# Minibinder variants against a fibrillar collagen NC1 domain-containing protein

The target was a fibrillar collagen NC1 domain-containing protein from Alphaproteobacteria, possibly a single domain of it.

Target sequence: MGKAASLDRGLHRRLVDGLYLEAMVMADEARSYFDSGALPEDLAEEPLQRVAFACESLKVTTRLMHIIAWLLSQRAWQRGEIGDAELGEEKYRLGAAAQSDEGLVAAFPFAARSLVEASQELYARVARLQERIDLMLRPDGEERQSPARALMDRLSTSF

Starting binder: MRRRRRERLLRPAQREDYDFWAAMLRIRKHPLDGDDYRPDIEKLYDLADKAEKLLKKLEEEEKEE

Computed backbone of the complex, before any changes:
Amino acid sequence: MGKAASLDRGLHRRLVDGLYLEAMVMADEARSYFDSGALPEDLAEEPLQRVAFACESLKVTTRLMHIIAWLLSQRAWQRGEIGDAELGEEKYRLGAAAQSDEGLVAAFPFAARSLVEASQELYARVARLQERIDLMLRPDGEERQSPARALMDRLSTSF
Amino acid sequence: MRRRRRERLLRPAQREDYDFWAAMLRIRKHPLDGDDYRPDIEKLYDLADKAEKLLKKLEEEEKEE
């Protein structure tokens, strides 16, 4: 049985639940901002800027789609709805998300920049959590050299 | 022509945002309710796949500039 899986289930659940709450709040913020609909007036007069704004908006929501799908997958796994083997399937893995163009985003209103940056930060945190889970659940189920100290050191640096 | 091609992609991109927000309303209504998450996971991946394809088309339009 996986020592890492058994040791970290409570911590894993708390991390996933916290990230899930953050993602849900961010989705509400993105909806409130982008659903108000209008491009900022100074951007709306340039066709290239309208497309750039729509592209970056879609990048934000696509990051959230991947983030939330992954977090739901983790919660389904914790609840026994999907098994260990299923969790490794591509449809339950964190999907790749396009990166935002910093030059374009720098010209956006503060609220839009903040959402872009926050979504990228959340995506990176989720990706790092997936990587740590992969290390704990390696194919043979055990780190080749696996003193509990190495695992605990990794968990300590995550705080 | 490039201007018109780029503007044609604007509406589909906005539709993806609306479809995502509609999915989130459903997910938000029952996150702790005990229902199966798998249909929601599948819906989000479907939306993300469509959005990725649109993003690639939008990037191709920008690089022609």

All structures and binding effects described here were computed, not measured.

## 1. L10→I, L25→D, L32→G

This variant was predicted to bind more tightly than the starting binder. In the binder's first helix, L10 had only grazed target R50 and A54, whereas isoleucine packed against both and V51. D25 replaced a marginal leucine contact with a salt bridge to target R31, and loop residue G32 gave up a faint contact with target R75. Better packing and charge pairing plausibly both contributed. The variant became the working design.

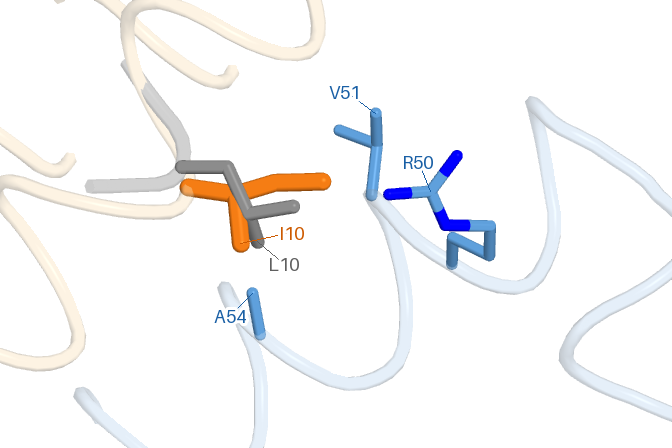
L10→I beside target R50, V51 and A54, with the old side chain gray, the new one orange and target residues blue. Each close-up shows one of several predicted models, with close polar atoms joined by dashes; the text counts only contacts that most of the models share.

## 2. D33→E, Y45→N, L55→I, E62→L

Predicted affinity rose, and all four mutations were carried forward. In the second helix, L62 packed on target V51, A52 and C55, a largely nonpolar patch that glutamate had not engaged. I55 kept target L58 and K59 and exchanged C55 for T62 and A98. N45 replaced packing on target K91 with a hydrogen bond to its backbone, while loop position 33 still made no lasting contact. The added hydrophobic packing was a likely contributor.

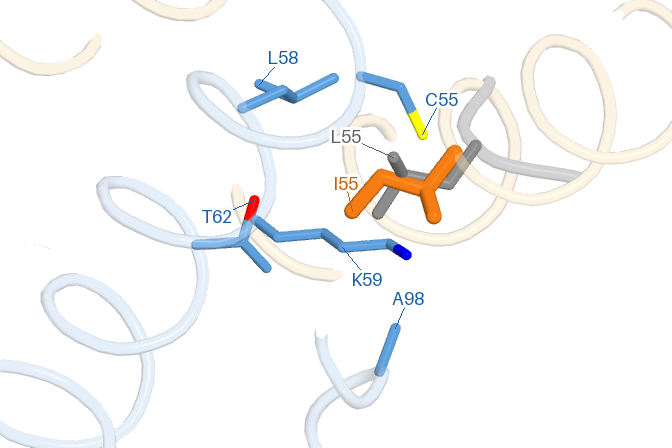
L55→I with target C55, L58, K59, T62 and A98.

## 3. R28→H, I41→S, A48→V, E59→R

Predicted affinity fell sharply. The variant could not be placed reliably on the target, so only the former contacts offered clues. Binder R28 and E59 had formed salt bridges with target D28 and K59, I41 had packed on target L72, S73 and Y92, and A48 had rested against target M65 and H66. Lost charge pairs, reduced packing or crowding could each have been responsible.

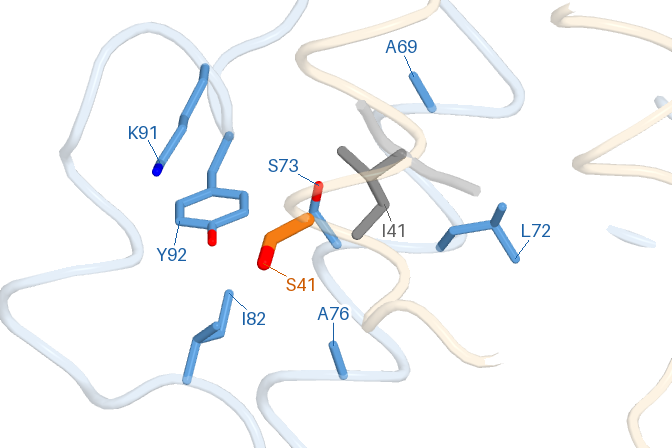
I41→S, overlaid on the working design's pose, with target A69, L72, S73, A76, I82, K91 and Y92.

## 4. Y18→F, D25→P, L58→M

These mutations were computed to be strongly unfavorable. Binder M58 extended its packing from target C55 to V51, A54 and L58, and F18 lost only a faint contact with target D35. However, P25 forfeited the salt bridge to target R31, and binder E7 lost its own to target R50. Proline lacks a backbone amide hydrogen and may also have disturbed the first helix.

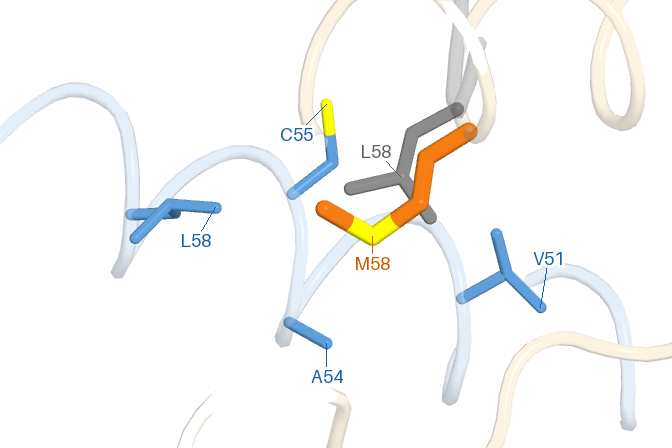
L58→M with target V51, A54, C55 and L58.

## 5. M24→L, Y37→P, K43→A

Predicted affinity was essentially unchanged, and the working design was retained. Binder L24 preserved packing on target M24 and I68, and position 43 stayed out of contact. Y37 had packed on target L72, R75, A76 and R79 and hydrogen-bonded to R79 and E81; proline kept only A76. The contacts did not explain this tolerance, although proline is generally accommodated near the start of a helix, as here.

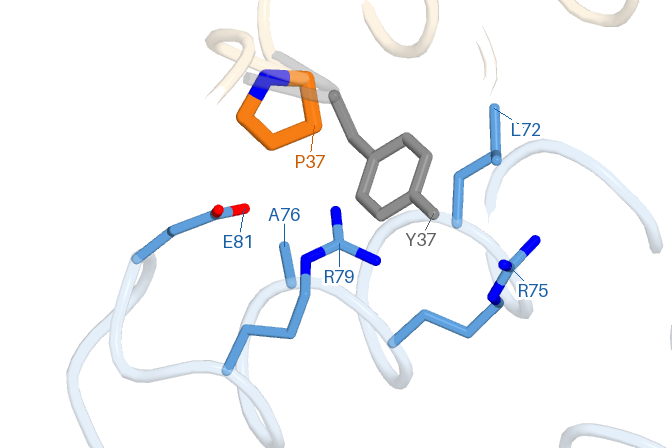
Y37→P with target L72, R75, A76, R79 and E81.

## 6. F20→H, I27→F, D35→E

This combination was expected to reduce affinity greatly. Binder F20 had occupied a mostly hydrophobic site formed by target A27, T61, L64, M65 and I68. Histidine hydrogen-bonded to T61 and packed on T62 and M65 but lost the other three, suggesting that a polar ring suited the site poorly. Binder E35 also lost the salt bridge to target R79, while F27 gained contacts with target Y20 and L72.

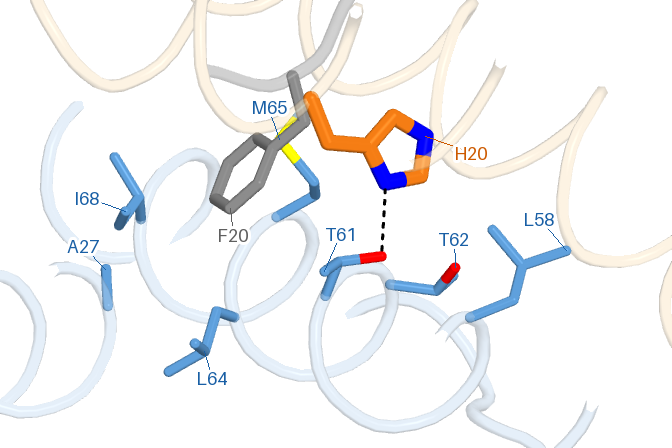
F20→H with target A27, L58, T61, T62, L64, M65 and I68.

## 7. E16→D, I41→Q, E59→I, L62→H

The variant was predicted to bind far more weakly. Binder Q41 reached target A69 and the K91 backbone but left L72 and S73. H62 lost target A52 and C55, I59 could not pair with target K59, and D16 lost contacts that were already faint. Placing polar groups at two hydrophobic contacts while removing a salt bridge offered a plausible explanation.

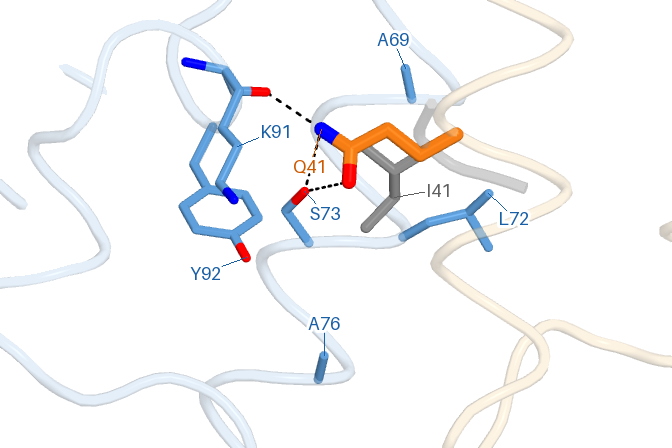
I41→Q with target A69, L72, S73, A76, K91 and Y92.

## 8. R28→S, E59→Y, L62→F

Predicted affinity fell. Binder S28 only brushed target M24 and Y59 only brushed target D101, so the salt bridges to target D28 and K59 were both gone. F62 gained target L48 and L104 but lost C55. The larger ring evidently did not compensate, and may itself have fitted less well than leucine.

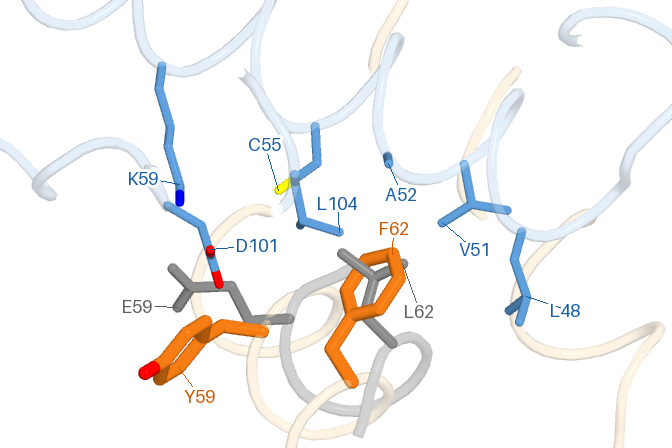
L62→F and E59→Y with target L48, V51, A52, C55, K59, D101 and L104.

## 9. M24→V, D35→P, D36→S, Y37→A

These mutations were computed to be roughly neutral and were not adopted. Binder V24 kept target M24 but lost I68. P35 and A37 gave up their contacts with target R79, and A37 retained only a backbone hydrogen bond to target E81. In the loop, S36 replaced a like-charge approach to E81 with a hydrogen bond, possibly offsetting the losses. The tyrosine again appeared dispensable.

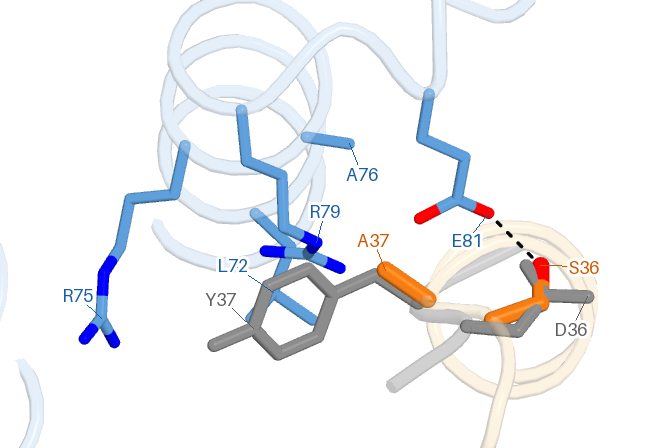
Y37→A and D36→S with target L72, R75, A76, R79 and E81.

## 10. R6→A, D17→M, M24→V, A51→S

This set was expected to enhance affinity, and it became the working design. In the first helix, M17 replaced hydrogen bonds to target S57 and T61 with packing on both and on L58, perhaps sparing the cost of burying a charge. Binder A6 and V24 lost target V51 and I68, respectively, and S51 kept alanine's contacts. Binder A13, I27 and L54 gained packing, so the benefit may have been distributed.

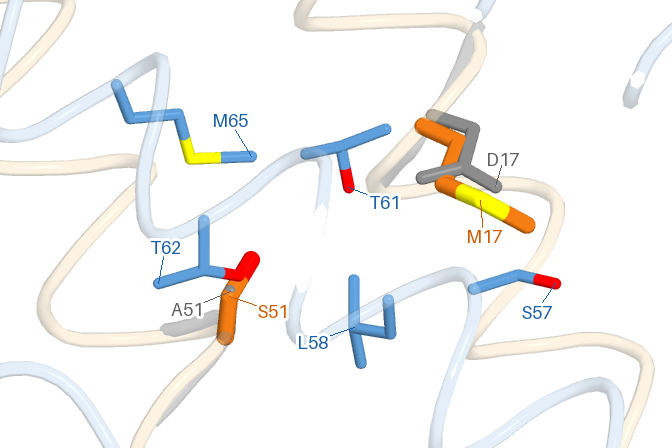
A51→S and D17→M with target S57, L58, T61, T62 and M65.

## 11. A6→L, E16→D, I27→A, L47→F

A steep fall in affinity was predicted. Shortening binder I27 left only marginal contact with target L72. L6 shifted from target P47 to V51, D16 stayed peripheral, and F47 still packed on target M65, although neighboring binder S51 no longer did. Lost packing and crowding by the ring were possible causes, but these modest changes did not fully explain the size of the effect.

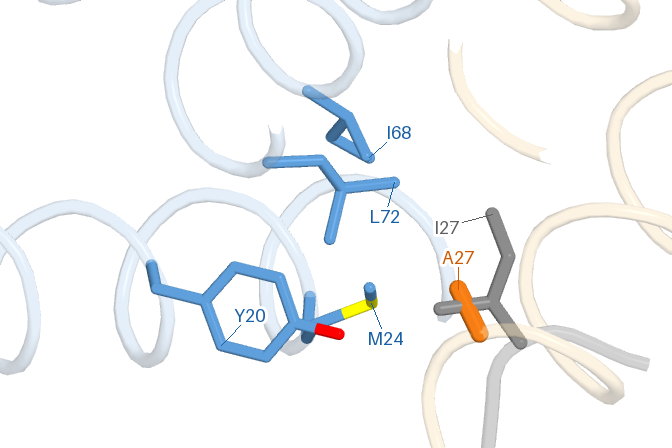
I27→A with target Y20, M24, I68 and L72.

## 12. A6→M, V24→I, D36→Q, E52→V

The variant was predicted to bind much more weakly, and in a different pose. Binder E52 had packed on target T62 and A97 and hydrogen-bonded to H66 and the A98 backbone; valine lay on target L58 instead. I24 moved from target M24 to M65, M6 added target L48 and V51, and Q36 made no lasting contact. Because the whole binder shifted, the new contacts did not identify a cause.

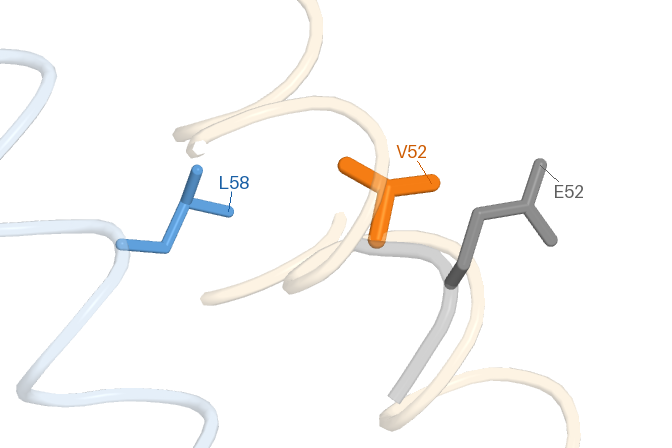
E52→V with target L58, the earlier binder being overlaid on the variant's pose.

## 13. A6→V, E7→L, R38→K, E52→I

Predicted affinity barely moved, and the working design stood. Binder I52 kept only target T62, and L7 lost the salt bridge to target R50. Meanwhile, V6 added packing on target R50 and V51, and K38 exchanged target I82 for a salt bridge to E86. Gains may have balanced losses, but the hydrogen bonds of binder E52 did not appear essential.

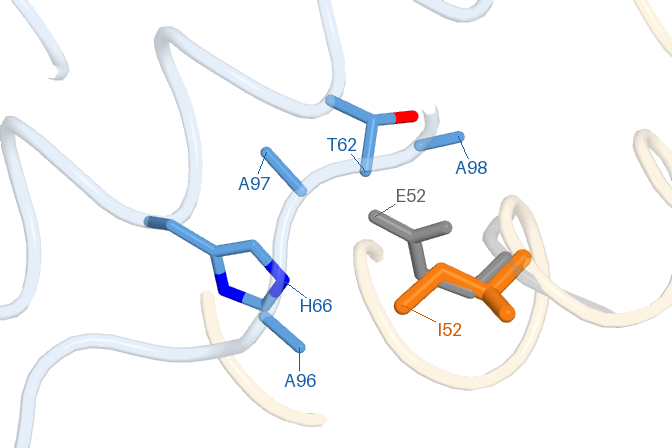
E52→I with target T62, H66, A96, A97 and A98.

## 14. M17→A, D36→S, Y37→P, L54→A

No appreciable change in affinity was predicted, and the mutations were not kept. Binder A17 and A54 only grazed target L58, S36 removed the like charge near target E81, and P37 packed on target A76 and E81. Binder R38 gained a salt bridge to target E86. The tolerance of A17 suggested that methionine's packing mattered little, and that any earlier benefit there came from removing aspartate.

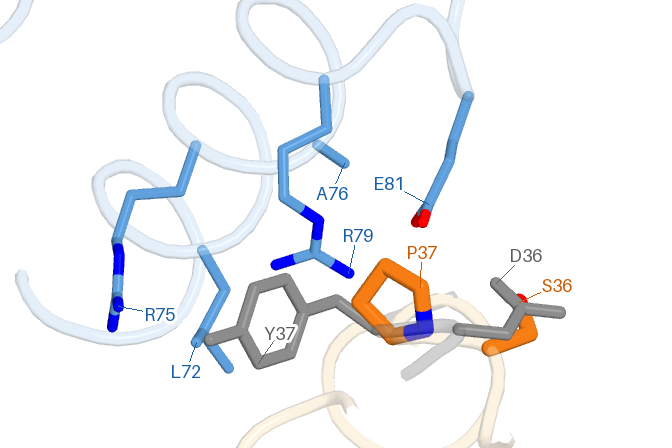
Y37→P and D36→S with target L72, R75, A76, R79 and E81.

## 15. R28→K, D36→S, L58→E, E65→S

This variant was predicted to bind about as tightly as the working design, which was retained. Unlike serine earlier, binder K28 preserved packing on target M24 and the salt bridge to D28, consistent with a need for a long, positive side chain. Binder E58 still touched target C55, S36 hydrogen-bonded to target E81, and terminal S65 largely withdrew from target L48.

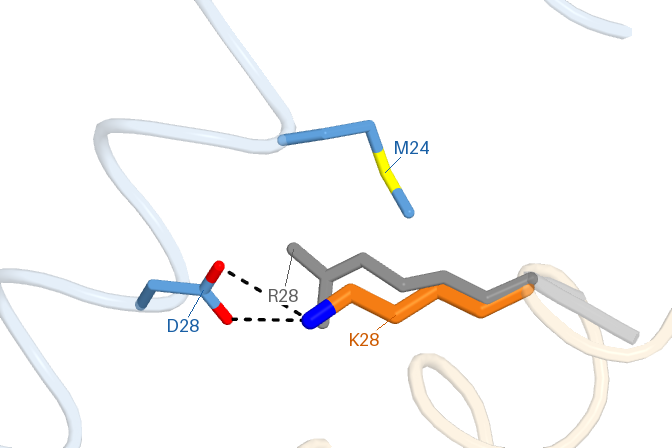
R28→K with target M24 and D28.

## 16. R2→I, F20→V, R38→I, I55→Q

These mutations were computed to be unfavorable. Binder V20 retained only target T61 and M65, and Q55 lost target T62 and A98. I38 no longer packed on target I82, while position 2 had been marginal to begin with. Reduced hydrophobic packing in both helices was the likeliest explanation.

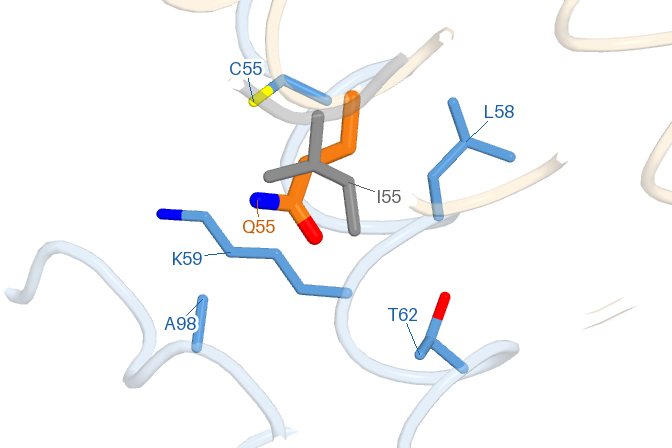
I55→Q with target C55, L58, K59, T62 and A98.

## 17. E52→F, I55→M, L62→F

Predicted affinity dropped steeply, and the pose changed. Binder F52 made no lasting contact, M55 packed only on target C55, and F62 lay on target P47 and V51, away from L48, A52 and C55. Three bulkier or longer side chains along one face of the second helix may have prevented it from seating as before.

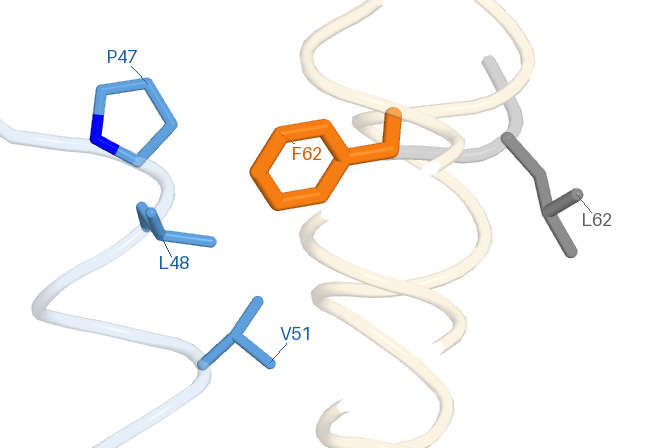
L62→F with target P47, L48 and V51, the earlier binder being overlaid on the variant's pose.

## 18. E7→A, F20→Y, E33→I, I55→L

This combination was expected to reduce affinity substantially, again with an altered pose. Binder Y20 packed on target T61, T62 and M65 but lost A27, L64 and I68, as histidine had, so its hydroxyl may have been poorly accommodated. L55 touched only target A54, A7 lost the salt bridge to target R50, and I33 reached target L72. Leucine had been compatible with the original pose, making it a less likely sole cause.

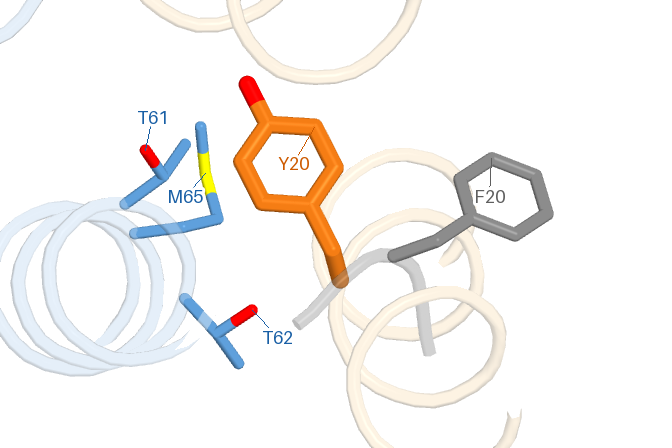
F20→Y with target T61, T62 and M65, the earlier binder being overlaid on the variant's pose.

## Final design and target preferences

The best design was variant 10, which combined its own mutations with those of variants 1 and 2. It was predicted to bind far more tightly than the starting binder, with a confidently modelled interface.

Final binder: MRRRRAERLIRPAQREMYDFWAAVDRIRKHPGEGDDYRPDIEKLNDLADKSEKLIKKLEEELKEE

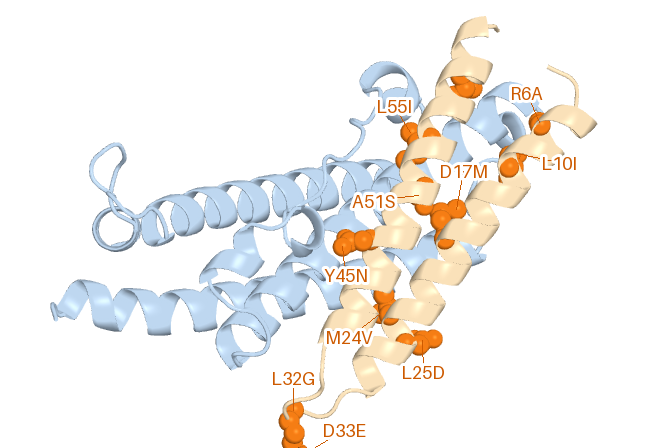
The final complex, with the target pale blue, the binder pale orange and side chains differing from the start shown as orange spheres.

The predictions favored two helices with closely fitted hydrophobic side chains, though grouped mutations left individual contributions uncertain. The main binder positions were F20 against target A27, T61, L64, M65 and I68; I27 and I41 against target L72; I55 against target L58 and T62; and L62 against target V51, A52 and C55. Every variant replacing one of these residues had lower predicted affinity.

Around this core, the predictions favored complementary charges: arginine or lysine at binder position 28 for target D28, and acidic residues at 25 and 59 for target R31 and K59. An uncharged residue appeared preferable at binder position 17, whereas positions 36 and 37 tolerated smaller side chains. The predictions argued against polar replacements in the hydrophobic core, a smaller side chain at 20, phenylalanine at 62 and proline in the middle of the first helix.